Minibinder variants against a Deinococcus YbaB/EbfC family protein

The binder covered a surface of the Deinococcus YbaB/EbfC family DNA-binding protein formed by the end of a helix, nearby loops and part of a sheet. Leucine, methionine and aromatic side chains lay there among charged and polar ones.

Target sequence: MDLQEAQSAFESAFNAQQHGREGLNVAAQVSGGTFQVSVRFQDVDTERGFDVVAEPLASEHRSGEQLGQEVAEVVKRELMYGQLPARDEQGDFRRIVV

Starting binder, 79 residues: MMTEREVREFVRRELKKLIREAKEKGNDLSSIDLPQLIEDGIEYGVNFLREAENGKISETDLRFKLNFMLGEAYELLSQ

Computed backbone of the complex, before any changes:
Amino acid sequence: MDLQEAQSAFESAFNAQQHGREGLNVAAQVSGGTFQVSVRFQDVDTERGFDVVAEPLASEHRSGEQLGQEVAEVVKRELMYGQLPARDEQGDFRRIVV
Amino acid sequence: MMTEREVREFVRRELKKLIREAKEKGNDLSSIDLPQLIEDGIEYGVNFLREAENGKISETDLRFKLNFMLGEAYELLSQ
């Protein structure tokens, strides 16, 4: 599994600068064998968002390109159909494991 | 908060604008049922409004989701 390939594939599949995506801050990163995407939206005084995390063991059967594309689809579905919660009482954003 | 009429009119107007712009760019729209795209977009928009009225999402979320949905339609029309 090439997690750097996953990052590149995500960035190709999700254009945060596209029409209708104003105000989104999206960052994909690879750290410690984990691929994670943070999605943030600043609503006046409140930062909202969620994280999508790819589990290392569950990711072994996917190419980096497949993983990046799948994460992009999860981000799109969550933005369309989910809620954009603020941080919880612990200061953490909601995490979605793929 | 927007009313249902305002949401329907907003979504219809914006989708028709996106479709017109896609045609002016020469995009290939032959695989897309354009009247159905508009009706589907309006239904999504009304569903977002109902979620906001029921307190499941905020008014800010409503406006964000309407614009995000229009961005998805833009992407579809930009083949």
């Amino acid at each position: 599994m090439d997690l750097q390939e996953a990052q590149s594939a995500f960035e190709s599949a999700f254009n945060a600068q596209q029409h209708g995506r104003e105000g989104l801050n999206v960052a994909a990163q690879v750290s410690g064998g984990t691929f994670q995407v943070s999605v943030r939206f600043q609503d006046v005084d409140t930062e909202r968002g969620f994280d999508v995390v790819a589990e290392p063991l569950a990711s072994e059967h996917r190419s980096g390109e497949q993983l990046g594309q799948e994460v992009a689809e999860v981000v799109k579905r969550e933005l369309m159909y989910g809620q954009l919660p603020a941080r919880d009482e612990q200061g953490d954003f909601r995490r979605i494991v793929v | 908060m927007m009313t249902e009429r305002e949401v329907r009119e907003f979504v219809r107007r914006e989708l028709k604008k996106l479709i017109r712009e896609a045609k002016e760019k020469g995009n290939d729209l032959s695989s897309i049922d354009l009247p159905q795209l508009i009706e589907d977009g309006i239904e999504y928009g009304v569903n977002f409004l109902r979620e906001a009225e029921n307190g499941k999402i905020s008014e800010t979320d409503l406006r964000f989701k309407l614009n995000f949905m229009l961005g998805e339609a833009y992407e579809l029309l930009s083949q």

All structures and effects on binding described here were computed, and none was measured in an experiment.

In the starting model, most contacts came from the binder's third helix, where F64 and F68 lay against target L79 and its neighbors, and D61, E72 and E75 formed salt bridges. The binder's second helix contributed Y44 and F48. Each step mutated the parent, meaning the best binder up to that point, and was compared with it.

The first step, S58->T, ranked lower than the starting design. Binder S58 sat in a loop and had no lasting contact with the target, and the variant could not be placed on the target reliably. Threonine adds a methyl group near the backbone, but the contacts did not explain the loss.

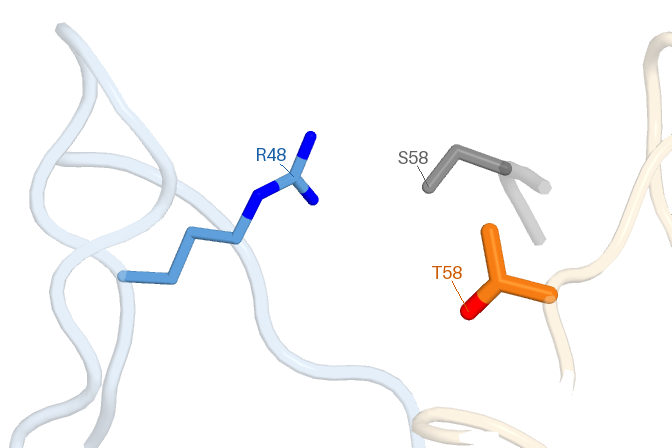
S58->T overlaid on the parent's pose near target R48, with the old side chain in gray, the new one in orange and target residues in blue. Dashes in these pictures mark polar contacts in a single prediction; a bond that most other predictions lack is treated as absent in the text.

E72->I, in the third helix, was computed to be unfavorable. The glutamate had formed a salt bridge with target R21 and rested against target M80. The variant's binding position was uncertain, but isoleucine cannot pair with an arginine, which was a likely cost.

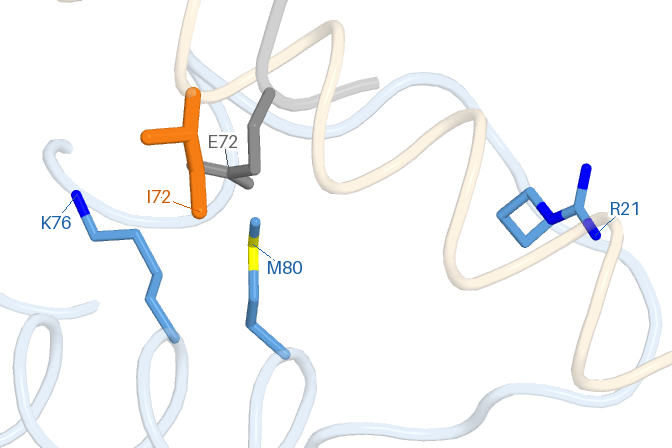
E72->I with target R21, K76 and M80.

One helical turn along, E75->S was predicted to bind more weakly. Binder E75 had paired with the positive charges of target R21 and K76. No dependable complex emerged with serine, which is uncharged and was probably too short to reach these partners.

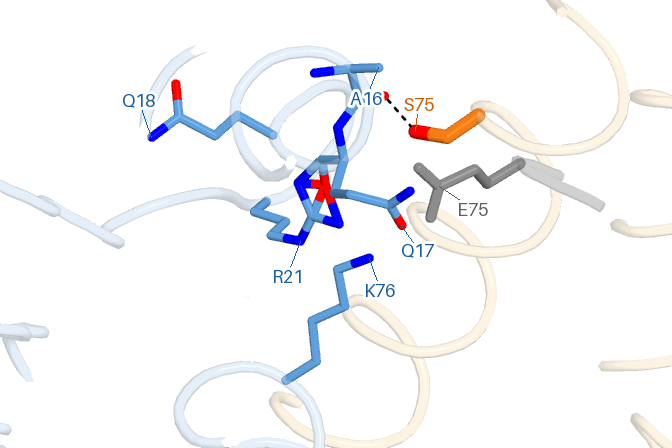
E75->S beside target Q17, Q18, R21 and K76.

F68->Y ranked lower. The binder's phenylalanine had nestled among target R21, K76, L79 and M80, where even the charged residues offer hydrocarbon stems to pack against. The tyrosine variant had no well-defined placement, and its hydroxyl may have lacked room or a hydrogen-bond partner in this pocket.

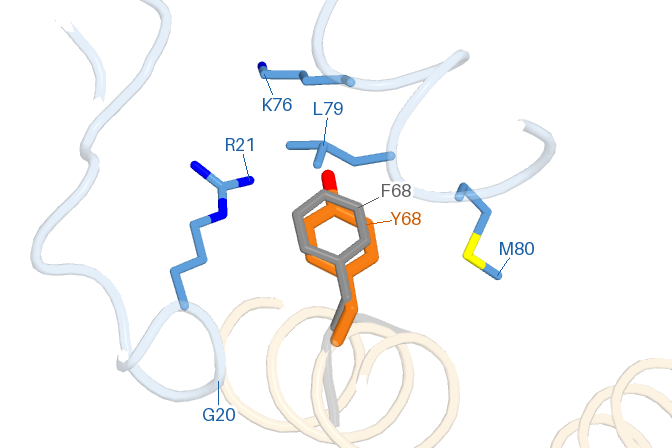
F68->Y among target G20, R21, K76, L79 and M80.

In the second helix, Y44->W left the ranking about the same and was not kept. Tyrosine had both packed against target Y81 and hydrogen-bonded to it, whereas tryptophan retained only the packing. Either that bond was worth little or the broader ring made up for it.

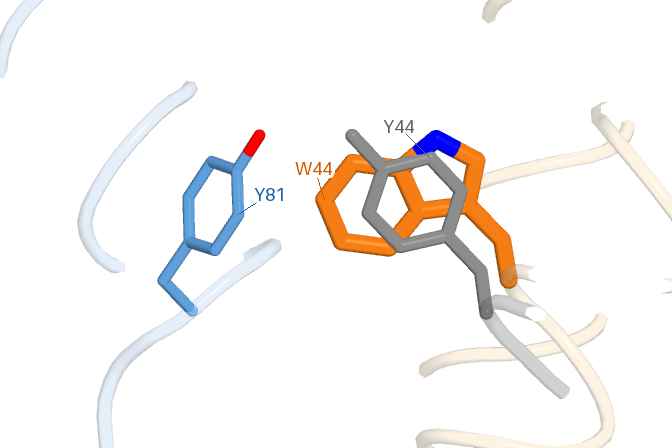
Y44->W next to target Y81.

Y44->W + G71->N was computed to be strongly unfavorable. In the parent, binder Y44 had engaged target Y81, and the backbone of G71, in the third helix, had hydrogen-bonded to target Q18. The variant's contacts could not be assigned with confidence. Since the tryptophan alone had been neutral, the asparagine was the likely cause, perhaps because a side chain there obstructed close approach to the target loop.

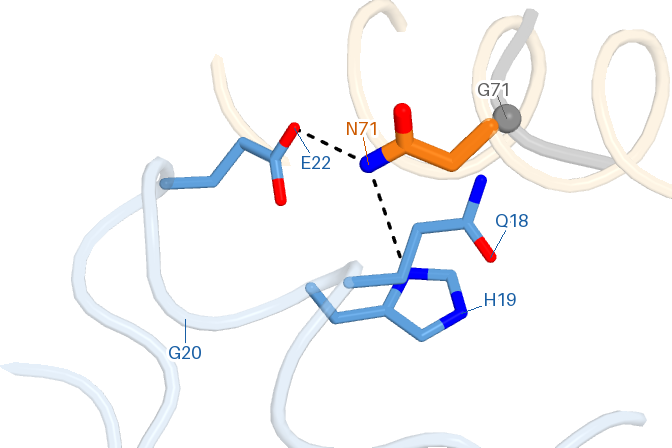
G71->N with target Q18, H19, G20 and E22.

F68->W ranked far lower than the parent. It put a larger double ring where phenylalanine had fitted between target R21 and the end of the target helix. The modelled complex was unreliable, so crowding was only a plausible explanation.

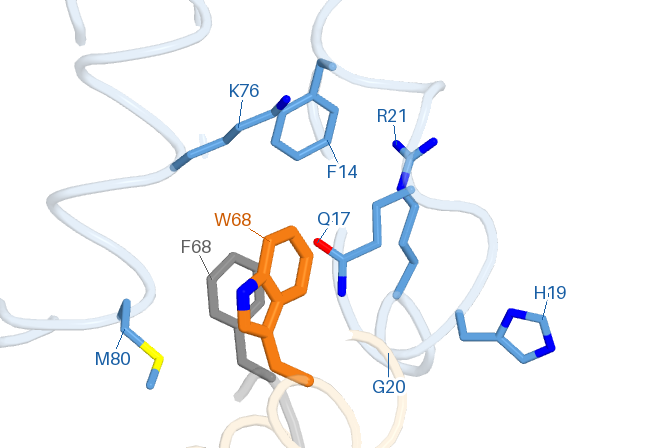
F68->W with nearby target residues including F14, R21, K76 and M80.

K56->N + F68->W was expected to hurt binding. Binder K56, in a loop, had only grazed target Q83, and this variant also lacked a settled position on the target. The drop was smaller than with tryptophan alone, so the asparagine may have softened it, though the contacts offered no reason why.

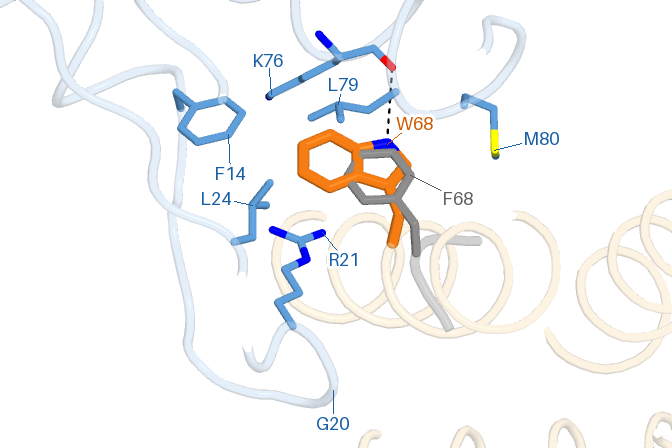
F68->W in the double mutant, near target F14, R21, L24, K76, L79 and M80.

F48->V was predicted to bind far more tightly, and the variant became the parent. The phenylalanine, in the second helix, had leaned on target M80, while valine made no persistent target contact. Around it, binder Y44 gave up its hydrogen bond to target Y81, bonded to the backbone of target M80 and packed against that residue. Binder E72 left target M80 and added a salt bridge to target K76. The bulky ring had probably kept its neighbors from a better arrangement, a reminder that a residue can touch the target without helping.

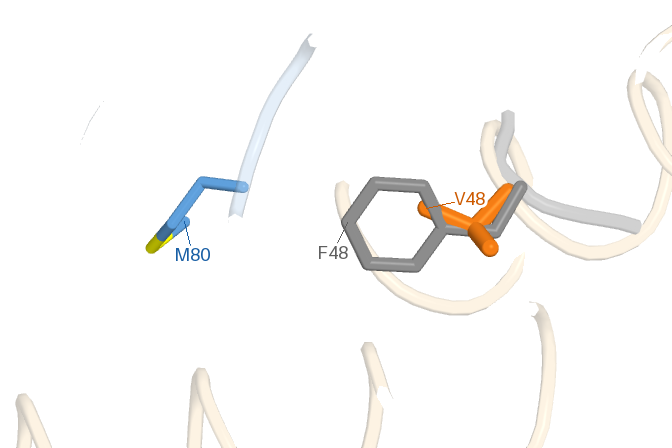
F48->V beside target M80.

On this V48 parent, F68->D ranked far lower. The ring now touched target F14 as well as R21, K76, L79 and M80, and replacing it left no trustworthy complex. Although two of those target residues were basic, a short, charged aspartate presumably could not replace the nonpolar packing and would have been costly to bury.

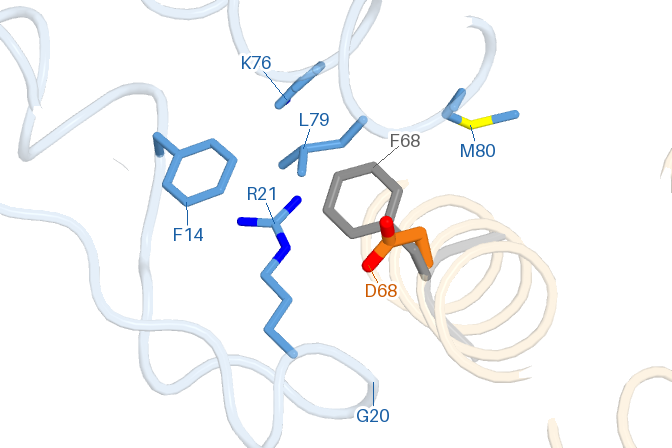
F68->D overlaid on the parent's pose among target F14, R21, K76, L79 and M80.

V48->I + Y74->R was computed to be unfavorable. Isoleucine only brushed target M80. Near the end of the third helix, Y74 had lain against target Q18 and H19, whereas arginine found no steady partner. Binder F64 gained contact with target R21, but the hydrogen bond from binder G71 to target Q18 and the salt bridge from binder E72 to target R21 disappeared. Neither mutation was tested alone, so the loss could not be assigned to one.

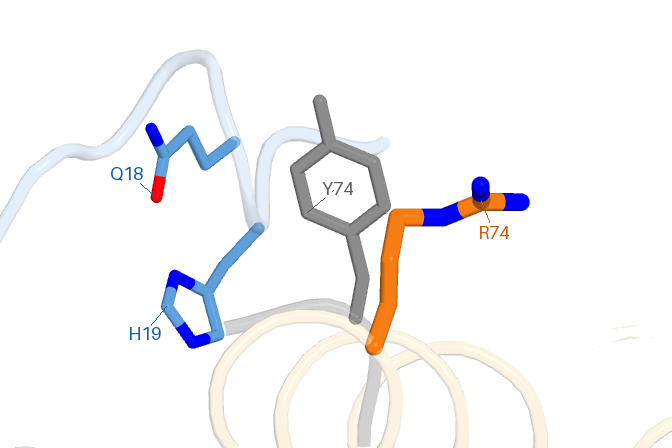
Y74->R with target Q18 and H19.

Much weaker binding was predicted for F68->D + E72->Q. The pair removed both the ring in the pocket and the charge that had paired with target R21 and K76, and no reliable binding position was found. The aspartate alone had already caused a large drop, so the step said little about the glutamine.

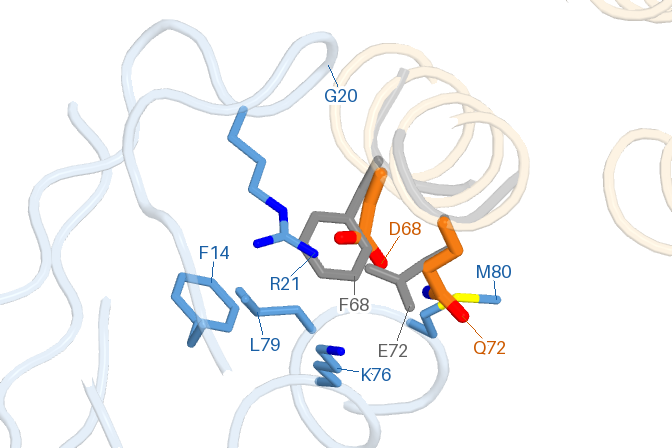
F68->D + E72->Q overlaid on the parent's pose, with target F14, R21, K76, L79 and M80.

K65->L, in the third helix, was expected to hurt greatly. The lysine had hydrogen-bonded to the backbone of target L79, M80 and G82. The end of a helix exposes carbonyl oxygens that suit a positively charged amino group, and leucine has nothing to offer them. Losing this cap was the likely cause, although the variant's own contacts remained uncertain.

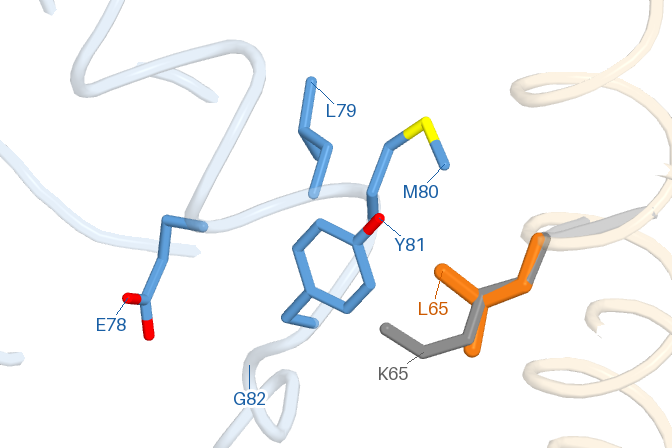
K65->L overlaid on the parent's pose beside target E78, L79, M80, Y81 and G82.

E72->M ranked lower. Methionine packed against target Q17 and M80 in place of the glutamate's salt bridges to target R21 and K76. Binder F64, F68 and G71 also lost their respective contacts with target L84, R21 and Q18. Together with the earlier isoleucine, this suggested that nonpolar packing was a poor substitute for negative charge here.

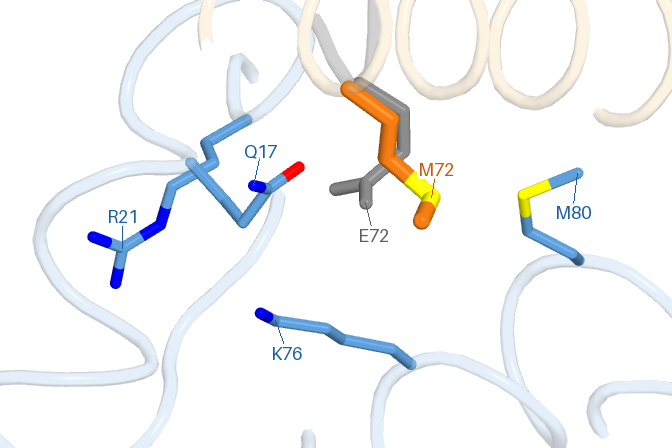
E72->M with target Q17, R21, K76 and M80.

F68->W, repeated on the V48 parent, was computed to be strongly unfavorable. This time the tryptophan could be placed, touching target F14, R21, L79 and M80 but no longer K76. Binder K56 and D61 gained hydrogen bonds to target Q83 and L84, respectively, while binder D61 lost its salt bridge to target R48, G71 its bond to target Q18, and E72 its packing against target K76. The larger ring seemed to fit only by disturbing the rest of the interface.

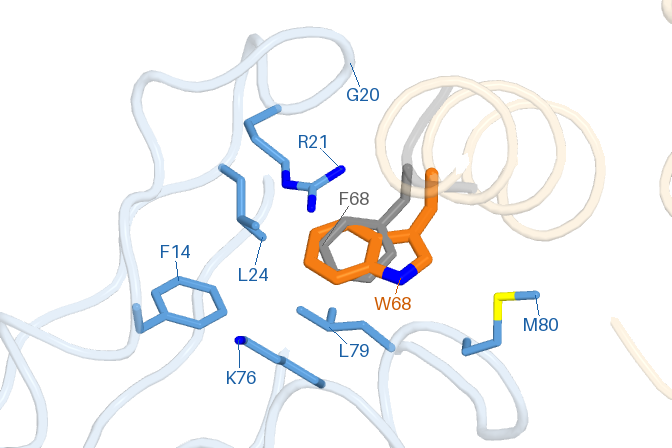
F68->W among target F14, R21, L24, K76, L79 and M80.

D61->E, early in the third helix, ranked higher and was carried forward with V48. Both acids formed a salt bridge with target R48 and sat near the like charge of target D43, but the longer glutamate also packed against that arginine. Binder S58 gained a hydrogen bond to target D43, while binder E72 lost its hold on target K76 and binder Y74 its contact with target Q18. The extra reach apparently improved this end of the interface enough to outweigh those losses.

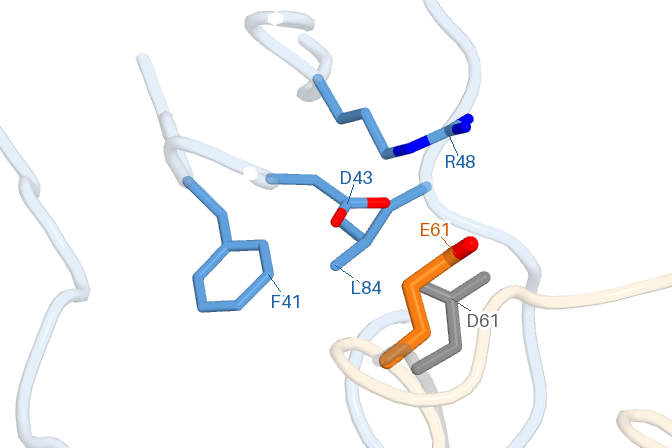
D61->E with target F41, D43, R48 and L84.

I57->R + E61->W was predicted to bind more tightly, and both mutations were kept. In the binder loop, I57 had made only glancing contact with target Q83. Arginine hydrogen-bonded to that residue's backbone and lay against target R48 despite their shared charge. Tryptophan gave up the salt bridge to target R48 and packed against target D43 and Q83, removing an acid from beside an acid. Binder K65 and E75 gained packing against target L84 and Q17, respectively, binder T60 lost contact with target D43, and the backbone bond of binder G71 moved from target Q18 to Q17. Added packing and hydrogen bonding may explain the gain, but neither mutation could be credited separately.

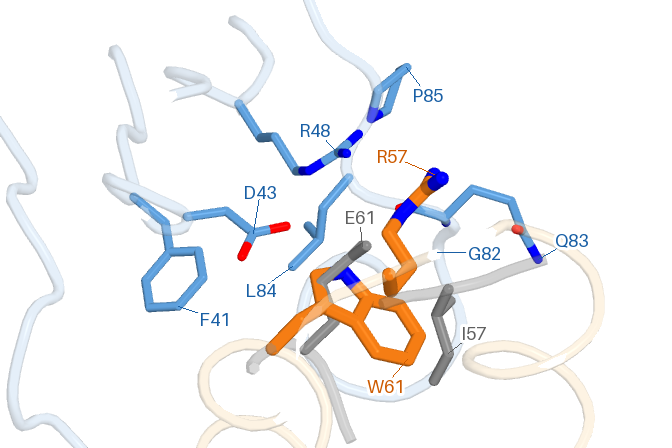
I57->R + E61->W with nearby target residues including D43, R48, Q83 and L84.

The best design overall carried F48->V + I57->R + D61->W relative to the start. It ranked far higher than the starting binder, and its interface was predicted with confidence.

Final binder: MMTEREVREFVRRELKKLIREAKEKGNDLSSIDLPQLIEDGIEYGVNVLREAENGKRSETWLRFKLNFMLGEAYELLSQ

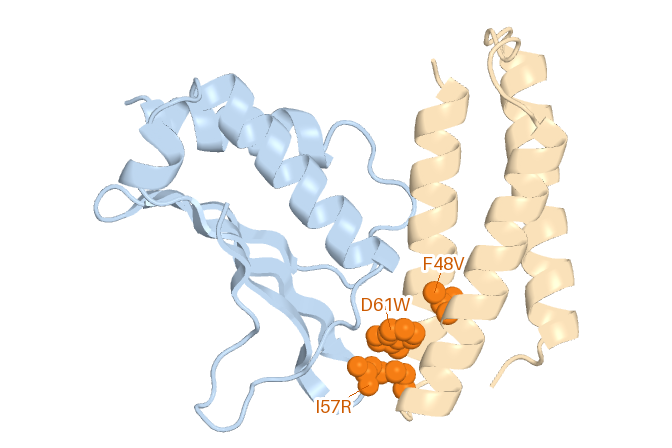
The whole final complex, with the target in pale blue, the binder in pale orange and the side chains that differ from the start as orange spheres.

Taken together, the predictions favored an interface carried by the binder's third helix. Position 68 needed phenylalanine in the pocket formed by target R21, K76, L79 and M80, with tyrosine, tryptophan and aspartate all ranking lower. Binder F64 and M69 extended this nonpolar contact but were never varied. Lysine at 65 suited the exposed backbone at the end of the target helix, and glutamates at 72 and 75 suited target R21 and K76. Glycine appeared preferable at 71, and Y74 stayed against target H19, though it was never tested alone.

At the binder's edges, the predictions favored a small valine over phenylalanine at 48, with Y44 reaching target M80 and Y81. They also preferred serine to threonine at 58, and the pairing of R57 with W61 against target D43, R48 and Q83. The main changes to avoid, by these predictions, were altering the ring at 68, making 65 nonpolar, removing the negative charge at 72 or 75 and, probably, adding a side chain at 71.